Shaping a nanobody against an ArsR family regulator

The target is an ArsR family transcriptional regulator from Alphaproteobacteria, or possibly one domain of it. The site is a mostly helical surface bordered by strands and a loop, and the binder is a nanobody of 118 residues.

The target sequence is MNVREMIPASGKAADLLRSLSHPQRLLVLCALGKDERSVAELRELLGIDQVPMSQQLMRLRADGLVESRRDGTTAYYRITRPEVLTVVEALHSAFCR

The starting nanobody is QVQLVESGGGLVQAGGSLRLSCAASGSTSSIDVMGWYRQAPGKQRDFLAVIQINGGTDYADSVKGRFTISRDNAKNTAYLQMNSLKVEDTAVYYCAAMDAAGGDELYWGQGTQVTVSS

Modelled complex:
């Protein structure tokens, strides 16, 4: 890896890593992957109560890692940045086989 | 449907303290999370602190030990006590709130300027 290639991107990369540095936020991103899921689906999959889930979703939206859309009264979340998917997949490969 | 108004910003000398307030009004009964962010010119908006309706808190490492978030649920108001302020804390400070019953709406305030002089 050529460190000179990282110099202009290092701040954004570090910000991304800070956004990922919470176990529940990482699990939300893993559960989303390339899919779109409602808050209810995420809570069911991860066993996370509503208030802690709201905290993580607020952080992910504010940091620009996920977007939401409405369908009636239901909000659906998805990852829209390819670099987030790449990092999540790398972590999954490193820690889960 | 929810409005957030920050107050308490201003000019302060390095080493000083400020207390920010964020009052939520409107349909506030379902706000379950409130938080503080800041944005310096030319930089991304940075997370500072968050507080759940049940009192759970989390902080960015950069402010842990100097900043304290609290909330008064009866007034739907969050506070950020900022101590040992440094010039690098100069930014616009934004309040955020999450409204689960409103379809997971994320609300932002207009921001309040904090300027720390040396």
């Amino acid at each position: 890896m050529n460190v000179r290639e990282m110099i202009p991107a290092s701040g954004k990369a570090a910000d991304l890593l800070r956004s990922l540095s919470h176990p529940q936020r990482l699990l939300v991103l893993c559960a989303l992957g390339k899919d779109e899921r409602s808050v209810a689906e995420l809570r069911e999959l991860l066993g996370i109560d509503q208030v802690p889930m709201s905290q993580q979703l607020m952080r992910l939206r504010a940091d620009g890692l996920v977007e939401s859309r409405r369908d009636g009264t239901t909000a659906y979340y998805r990852i829209t940045r390819p670099e987030v998917l790449t990092v999540v997949e790398a972590l999954h490969s490193a820690f889960c086989r | 449907q929810v409005q957030l108004v920050e107050s308490g910003g201003g000019l302060v000398q390095a080493g000083g303290s400020l207390r920010l307030s964020c009052a939520a009004s409107g349909s506030t009964s379902s706000i379950d999370v409130m938080g503080w962010y800041r944005q310096a010119p030319g930089k991304q908006r940075d997370f500072l602190a968050v507080i759940q309706i049940n009192g759970g808190t989390d902080y960015a490492d950069s402010v842990k030990g100097r900043f304290t978030i609290s909330r008064d649920n009866a007034k739907n108001t969050a506070y950020l006590q900022m101590n040992s302020l440094k010039v690098e804390d100069t930014a616009v400070y934004y309040c955020a709130a999450m409204d689960a019953a409103g379809g997971d709406e994320l609300y932002w305030g207009q921001g309040t300027q904090v300027t720390v002089s040396s």

Residues are numbered sequentially along each chain, not by an antibody scheme. Nothing here has been measured: every structure and every effect on binding is a model's prediction.

At the start, the nanobody's three binding loops, CDR1, CDR2 and CDR3, meet a target helix that includes Val51, Ser54, Gln55, Met58 and Arg61. Framework residues lie against its far end, and CDR3 also reaches the target's Arg70 and Ala75 on the strands. Each variant is built from the current lead, the best design so far, and compared with it. All changes are in the binder.

Would Thr28Ile tighten or loosen the grip on the target? Loosen it, the model predicts, so the starting design stays the current lead. Position 28 is in CDR1, and neither threonine nor isoleucine keeps up any contact with the target, so the contacts do not explain the loss. One possibility is that an exposed position suits a small polar side chain better than a greasy one.

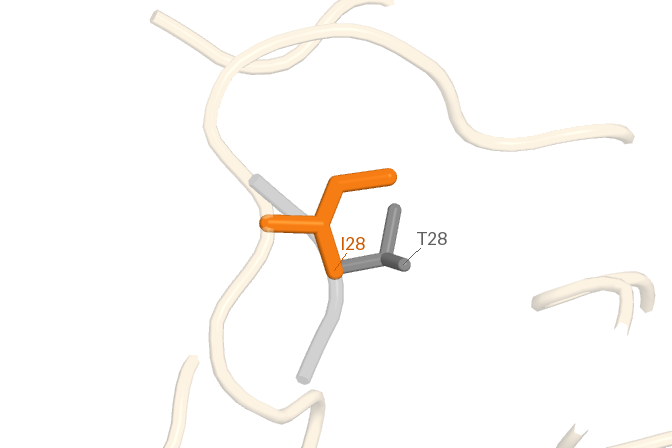
Thr28Ile has no target residue near enough to draw; in the close-ups the old side chain is gray, the new one orange and the target's residues blue. Here and below, any dashes link polar atoms that lie close in one sampled model; the description keeps to bonds found in a majority of the models.

Does Met98Asp improve binding, or is it a liability? It is predicted to be a severe liability, and it is dropped. Met98, in CDR3, rests against the target's Leu57 and Met58, whereas with aspartate the model cannot place the binder reliably. A short, charged side chain probably fails to cover this hydrophobic patch and pays heavily for being shielded from water.

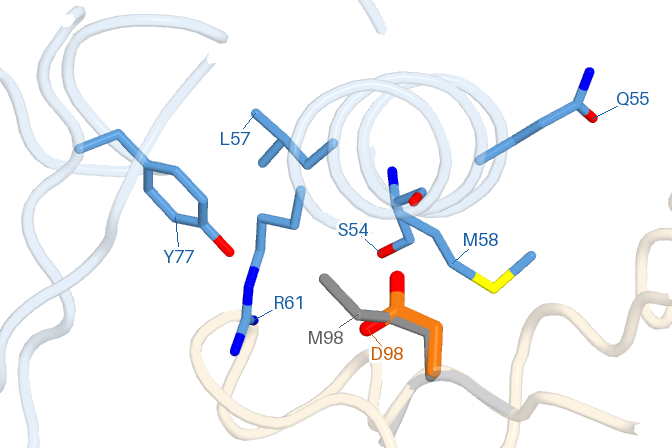
Met98Asp, laid onto the earlier design's pose, is shown with the target's Ser54, Leu57, Met58 and Arg61.

Is the interaction with the target likely to be reinforced by Glu105Asp? No, it is likely undermined, and glutamate stays. Both acids at this CDR3 position form a salt bridge with the target's Arg70, so the contacts alone do not account for the difference. Aspartate is one carbon shorter and may reach the arginine only with poorer geometry.

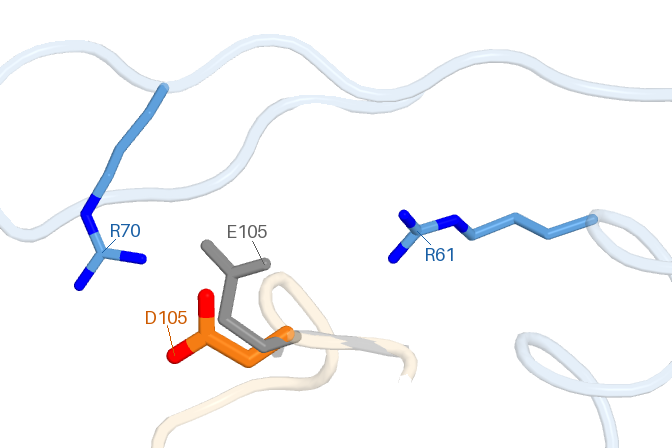
Glu105Asp is shown with the target's Arg61 and Arg70.

Assume Asp58His were introduced. Is binding to the target predicted to drop? Yes, and steeply, so the change is discarded. The binder's Asp58, in CDR2, only grazes the target's His22 and Gln55, yet the histidine variant has no trustworthy docked position. Such light contact does not explain so large an effect, though the lost negative charge or the bulkier ring may play a part.

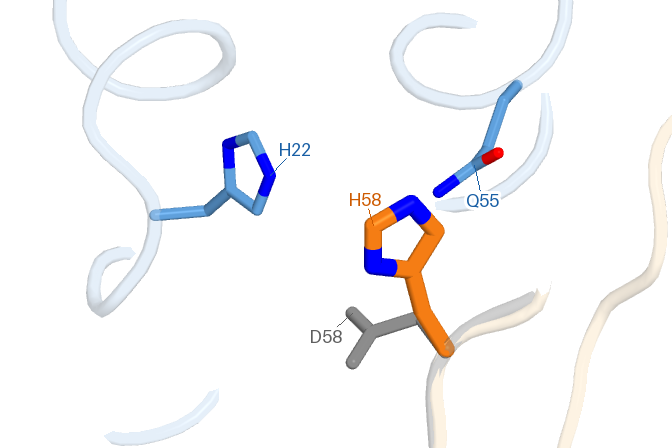
Asp58His, laid onto the earlier design's pose, is shown with the target's His22 and Gln55.

Is this binder worse after Asn54Leu than the current lead? Yes, it is predicted to bind worse, and asparagine is retained. The binder's Asn54, in CDR2, brushes the target's Val51. Leucine might seem a natural partner for valine, but it settles into no lasting contact. It may simply add exposed hydrophobic surface where the loop prefers a polar residue.

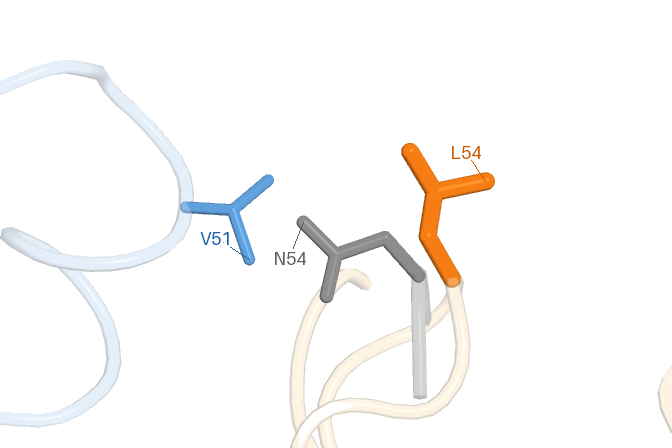
Asn54Leu is shown with the target's Val51.

Is the Gln52Asp variant a stronger binder? Yes, it is predicted to be stronger, and it becomes the current lead. At this CDR2 position, aspartate does what glutamine did, lying against the target's Val51 and hydrogen bonding to Gln55. Elsewhere, the binder's framework Tyr37 gains a hydrogen bond to the target's Asp63. The binder may be seated a little differently, but the local contacts leave the gain unexplained.

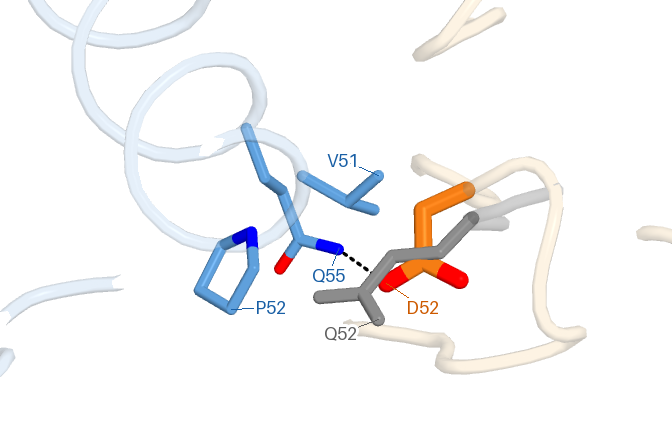
Gln52Asp is shown with the target's Val51, Pro52 and Gln55.

Would Asp52Glu tighten or loosen the grip? Neither, likely, so aspartate stays. The longer acid keeps both the contact with the target's Val51 and the hydrogen bond to Gln55. The bond from the binder's Tyr37 to the target's Asp63 disappears at no clear predicted cost, which cautions against crediting it for the previous gain.

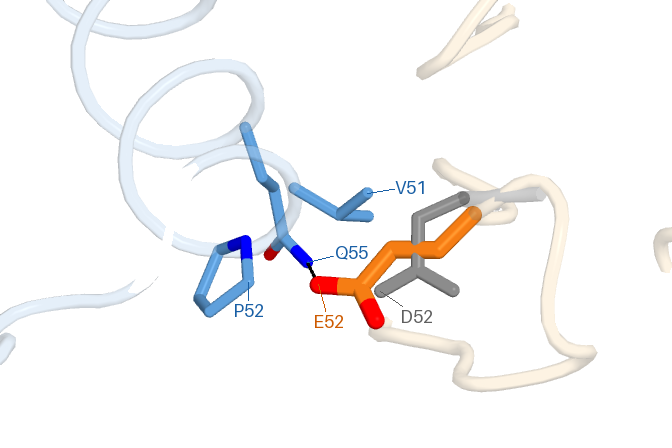
Asp52Glu is shown with the target's Val51, Pro52 and Gln55.

Do Asp32Leu, Gly56Asn and Asp104Leu together improve binding, or are they a liability? They improve predicted binding, and all three pass into the current lead. In CDR1, Asp32 hydrogen bonded to the target's Gln50 and Ser54, while Leu32 nestles against the same residues without those bonds. In CDR2, Asn56 skims the target's Gln55, as glycine did. In CDR3, position 104 trades a backbone hydrogen bond to the target's Arg61 for leucine contacts with Val39 and Ser54. Covering this uncharged surface with leucines may be cheaper than stripping water from acids, but no single change can be given the credit.

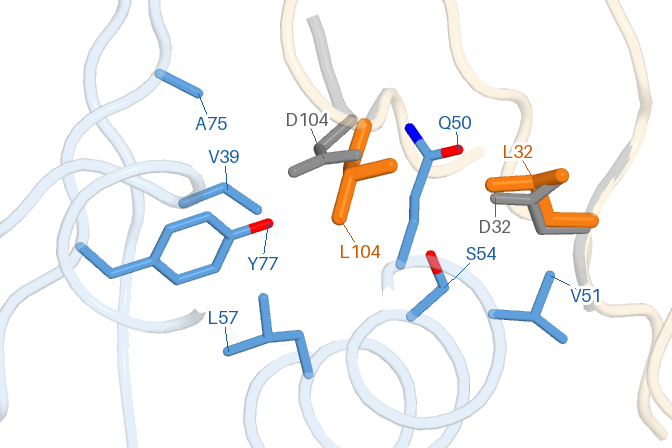
Asp104Leu and Asp32Leu are shown with target residues including Val39, Gln50 and Ser54.

Is the interaction likely to be reinforced by Ala96Val? Yes, likely reinforced, and this variant takes over as the current lead. At the base of CDR3, Ala96 hardly reaches the target's Met58, whereas valine sits firmly against it. The binder's Val50 also comes into contact with Met58, and the backbone of its Gly102 gains a hydrogen bond to the target's Arg70. Valine's extra methyl groups plausibly fill a small gap beside the methionine.

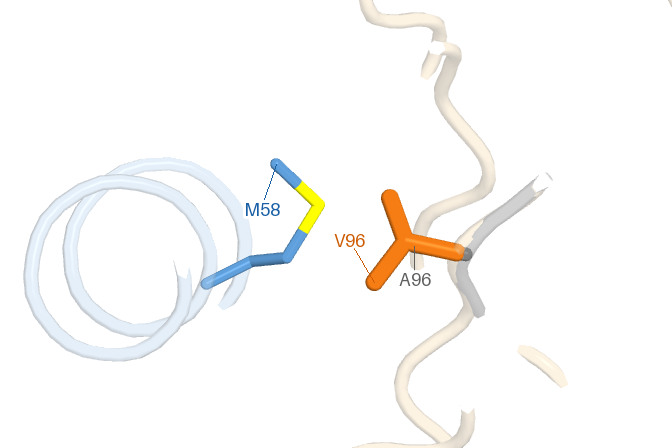
Ala96Val is shown with the target's Met58.

Assume Gly102Arg were introduced. Is binding predicted to drop? No, it is predicted to stay level, and glycine is kept. The backbone hydrogen bond from this CDR3 position to the target's Arg70 gives way to the new arginine lying against Arg70. The added contact may be offset by the lost bond and by repulsion between like charges.

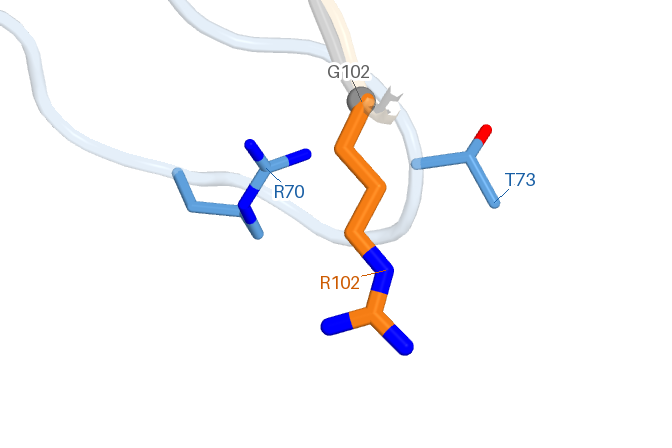
Gly102Arg is shown with the target's Arg70 and Thr73.

Is this binder worse after Asp52Glu, Leu104Asp and Leu106Phe than the current lead? Yes, it is predicted to bind far worse, and none of the three is adopted. The model finds no dependable arrangement for the complex. In the lead, Leu104 meets the target's Val39 and Ser54 and bonds through its backbone to Tyr77, while Leu106, also in CDR3, lies against Met58, Arg61 and Ala62. Aspartate would remove hydrophobic contact, and phenylalanine may crowd the helix. Glu52 was tolerated earlier, so suspicion falls on the CDR3 pair, whose effects cannot be separated.

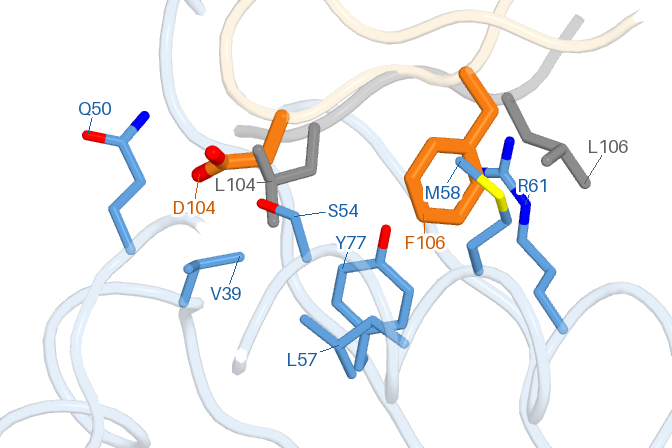
Leu104Asp and Leu106Phe are shown with target residues including Val39, Ser54, Met58, Arg61 and Tyr77.

Is the variant with Ile53Glu, Val96Ala and Leu106Glu a stronger binder? No, it is predicted to be far weaker, and it is set aside. Again the binder cannot be docked with any certainty. The lead's Ile53, in CDR2, covers the target's Val51, and its Val96 and Leu106 both touch Met58. Shrinking one of these side chains and charging the other two probably strips away too much hydrophobic contact, although the share of each change is unknown.

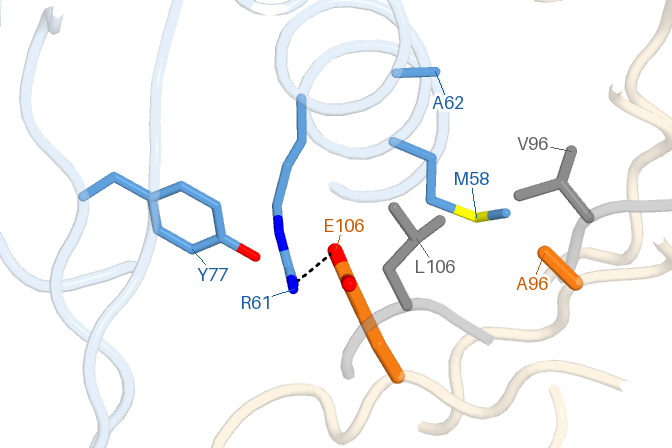
Leu106Glu and Val96Ala are shown with the target's Met58, Arg61, Ala62 and Tyr77.

Would Asp52Glu alone tighten or loosen the grip of the current lead? Neither, likely, and aspartate remains. Glutamate preserves the Val51 contact and the hydrogen bond to the target's Gln55, and also leans on Gln55. Meanwhile the binder's Val33 loses touch with the target's Met58, and backbone bonds from its Asn56 to Gln55 and its Gly102 to Arg70 vanish. The level outcome supports blaming the CDR3 pair for the collapse of the triple variant containing Glu52.

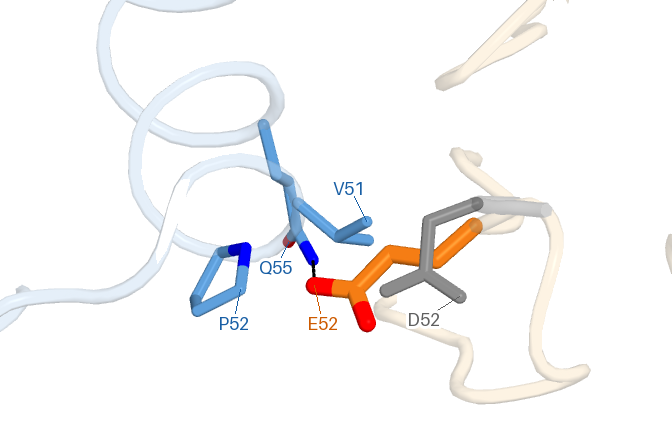
Asp52Glu is shown with the target's Val51, Pro52 and Gln55.

Does Leu32Phe improve binding, or is it a liability? Neither; it is predicted to be neutral, so leucine stays. The ring keeps the contacts with the target's Gln50 and Ser54 and extends to Val51, while the binder's Gly102 loses its backbone bond to Arg70. This spot seems to have room for a larger hydrophobic group without rewarding it.

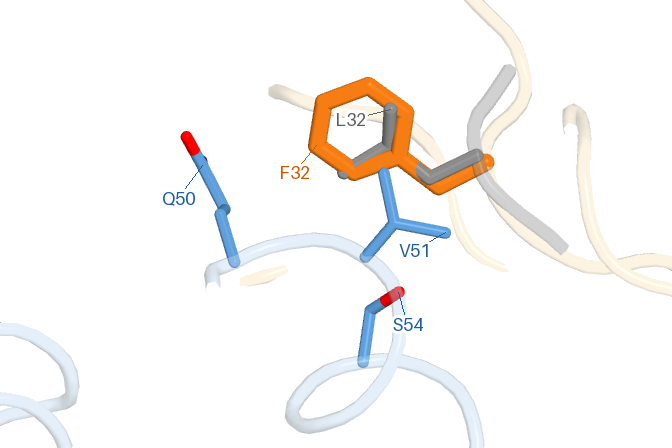
Leu32Phe is shown with the target's Gln50, Val51 and Ser54.

Is the interaction likely to be reinforced by Gly102Pro, Gly103Met and Leu104Phe? No, it is likely left as is, and the current lead stands. Proline, which has no backbone NH, gives up the bond to the target's Arg70 and only brushes Thr73 and Ala75. Met103 spreads over Arg70, Thr73, Thr74 and Ala75, where glycine made only glancing contacts. Phe104 keeps Val39 and Ser54 and adds Gln50, but loses the backbone bond to Tyr77. The backbone of the binder's Ala101 gains a bond to Gln50. Gains and losses along CDR3 appear to cancel.

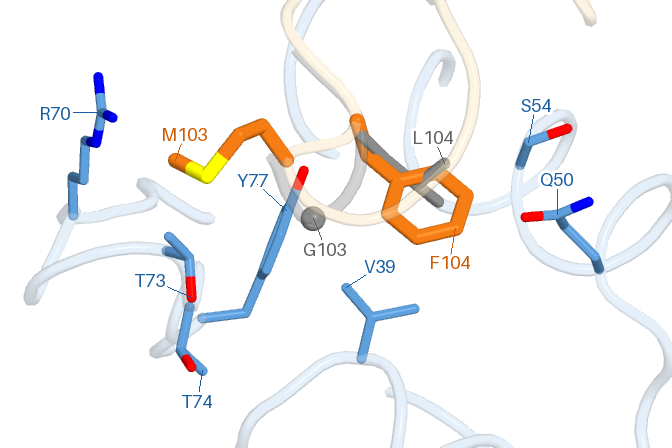
Leu104Phe and Gly103Met are shown with target residues including Val39, Gln50, Ser54, Arg70 and Thr73.

Assume Asp52Asn were introduced. Is binding predicted to drop? No, it is predicted to hold level, and the change is not taken up. Asparagine still touches the target's Val51 and hydrogen bonds to Gln55, so a negative charge seems unnecessary here. The backbone of the binder's Leu104 switches its bond from Tyr77 to Arg61, its Asn56 loses the backbone bond to Gln55, and its Met98 slips off Leu57.

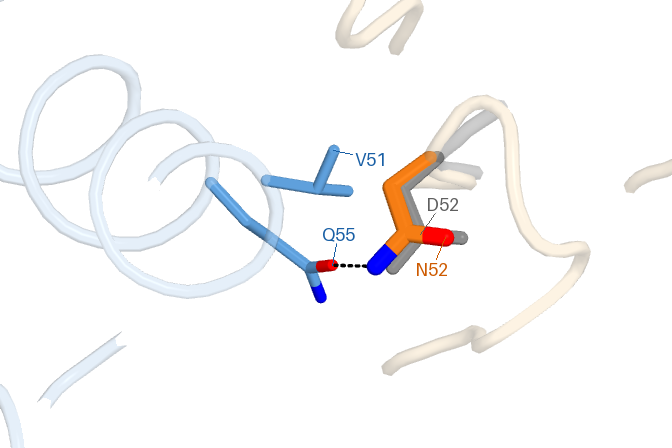
Asp52Asn is shown with the target's Val51 and Gln55.

The best design overall is the lead established by Ala96Val, which also carries Asp32Leu, Gln52Asp, Gly56Asn and Asp104Leu. It is predicted to bind far better than the starting nanobody, and its interface is modelled with confidence.

Its sequence is QVQLVESGGGLVQAGGSLRLSCAASGSTSSILVMGWYRQAPGKQRDFLAVIDINGNTDYADSVKGRFTISRDNAKNTAYLQMNSLKVEDTAVYYCVAMDAAGGLELYWGQGTQVTVSS

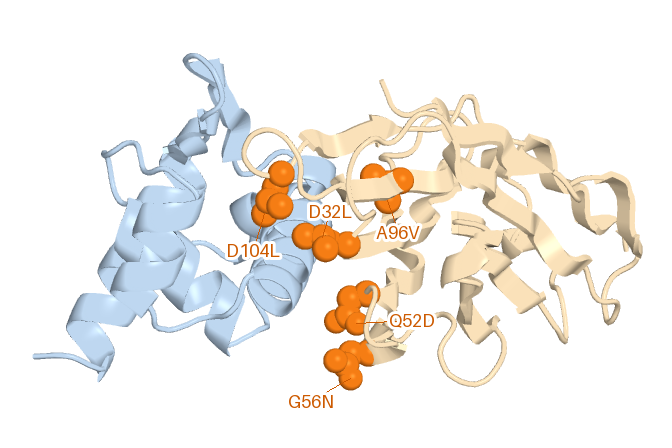
The whole final complex is shown with the target in pale blue, the binder in pale orange and the side chains that differ from the start as orange spheres.

What does this target want from a binder? The predictions favor hydrophobic cover around the target's Met58, supplied by the binder's Val33, Val50, Val96, Met98 and Leu106, with valine preferred to alanine at 96. The binder's Ile53 covers the target's Val51, its Phe47 meets Arg59, and its Tyr37 and Trp108 meet Ala62. Leucines at binder positions 32 and 104, both beside the target's Ser54, are favored as part of a joint change, and phenylalanine appears tolerated at either.

Among polar contacts, the predictions favor glutamate over aspartate at binder position 105, facing the target's Arg70. Position 52 hydrogen bonds to the target's Gln55 and does about equally well with aspartate, glutamate or asparagine, while the original glutamine fares worse.

The predictions argue against an acid at binder position 98, histidine in place of Asp58, and greasy replacements for Thr28 or Asn54. They also disfavor combinations that disturb Leu106 along with other hydrophobic contacts. Extra bulk at positions 102 to 104 adds contact but brings no predicted gain.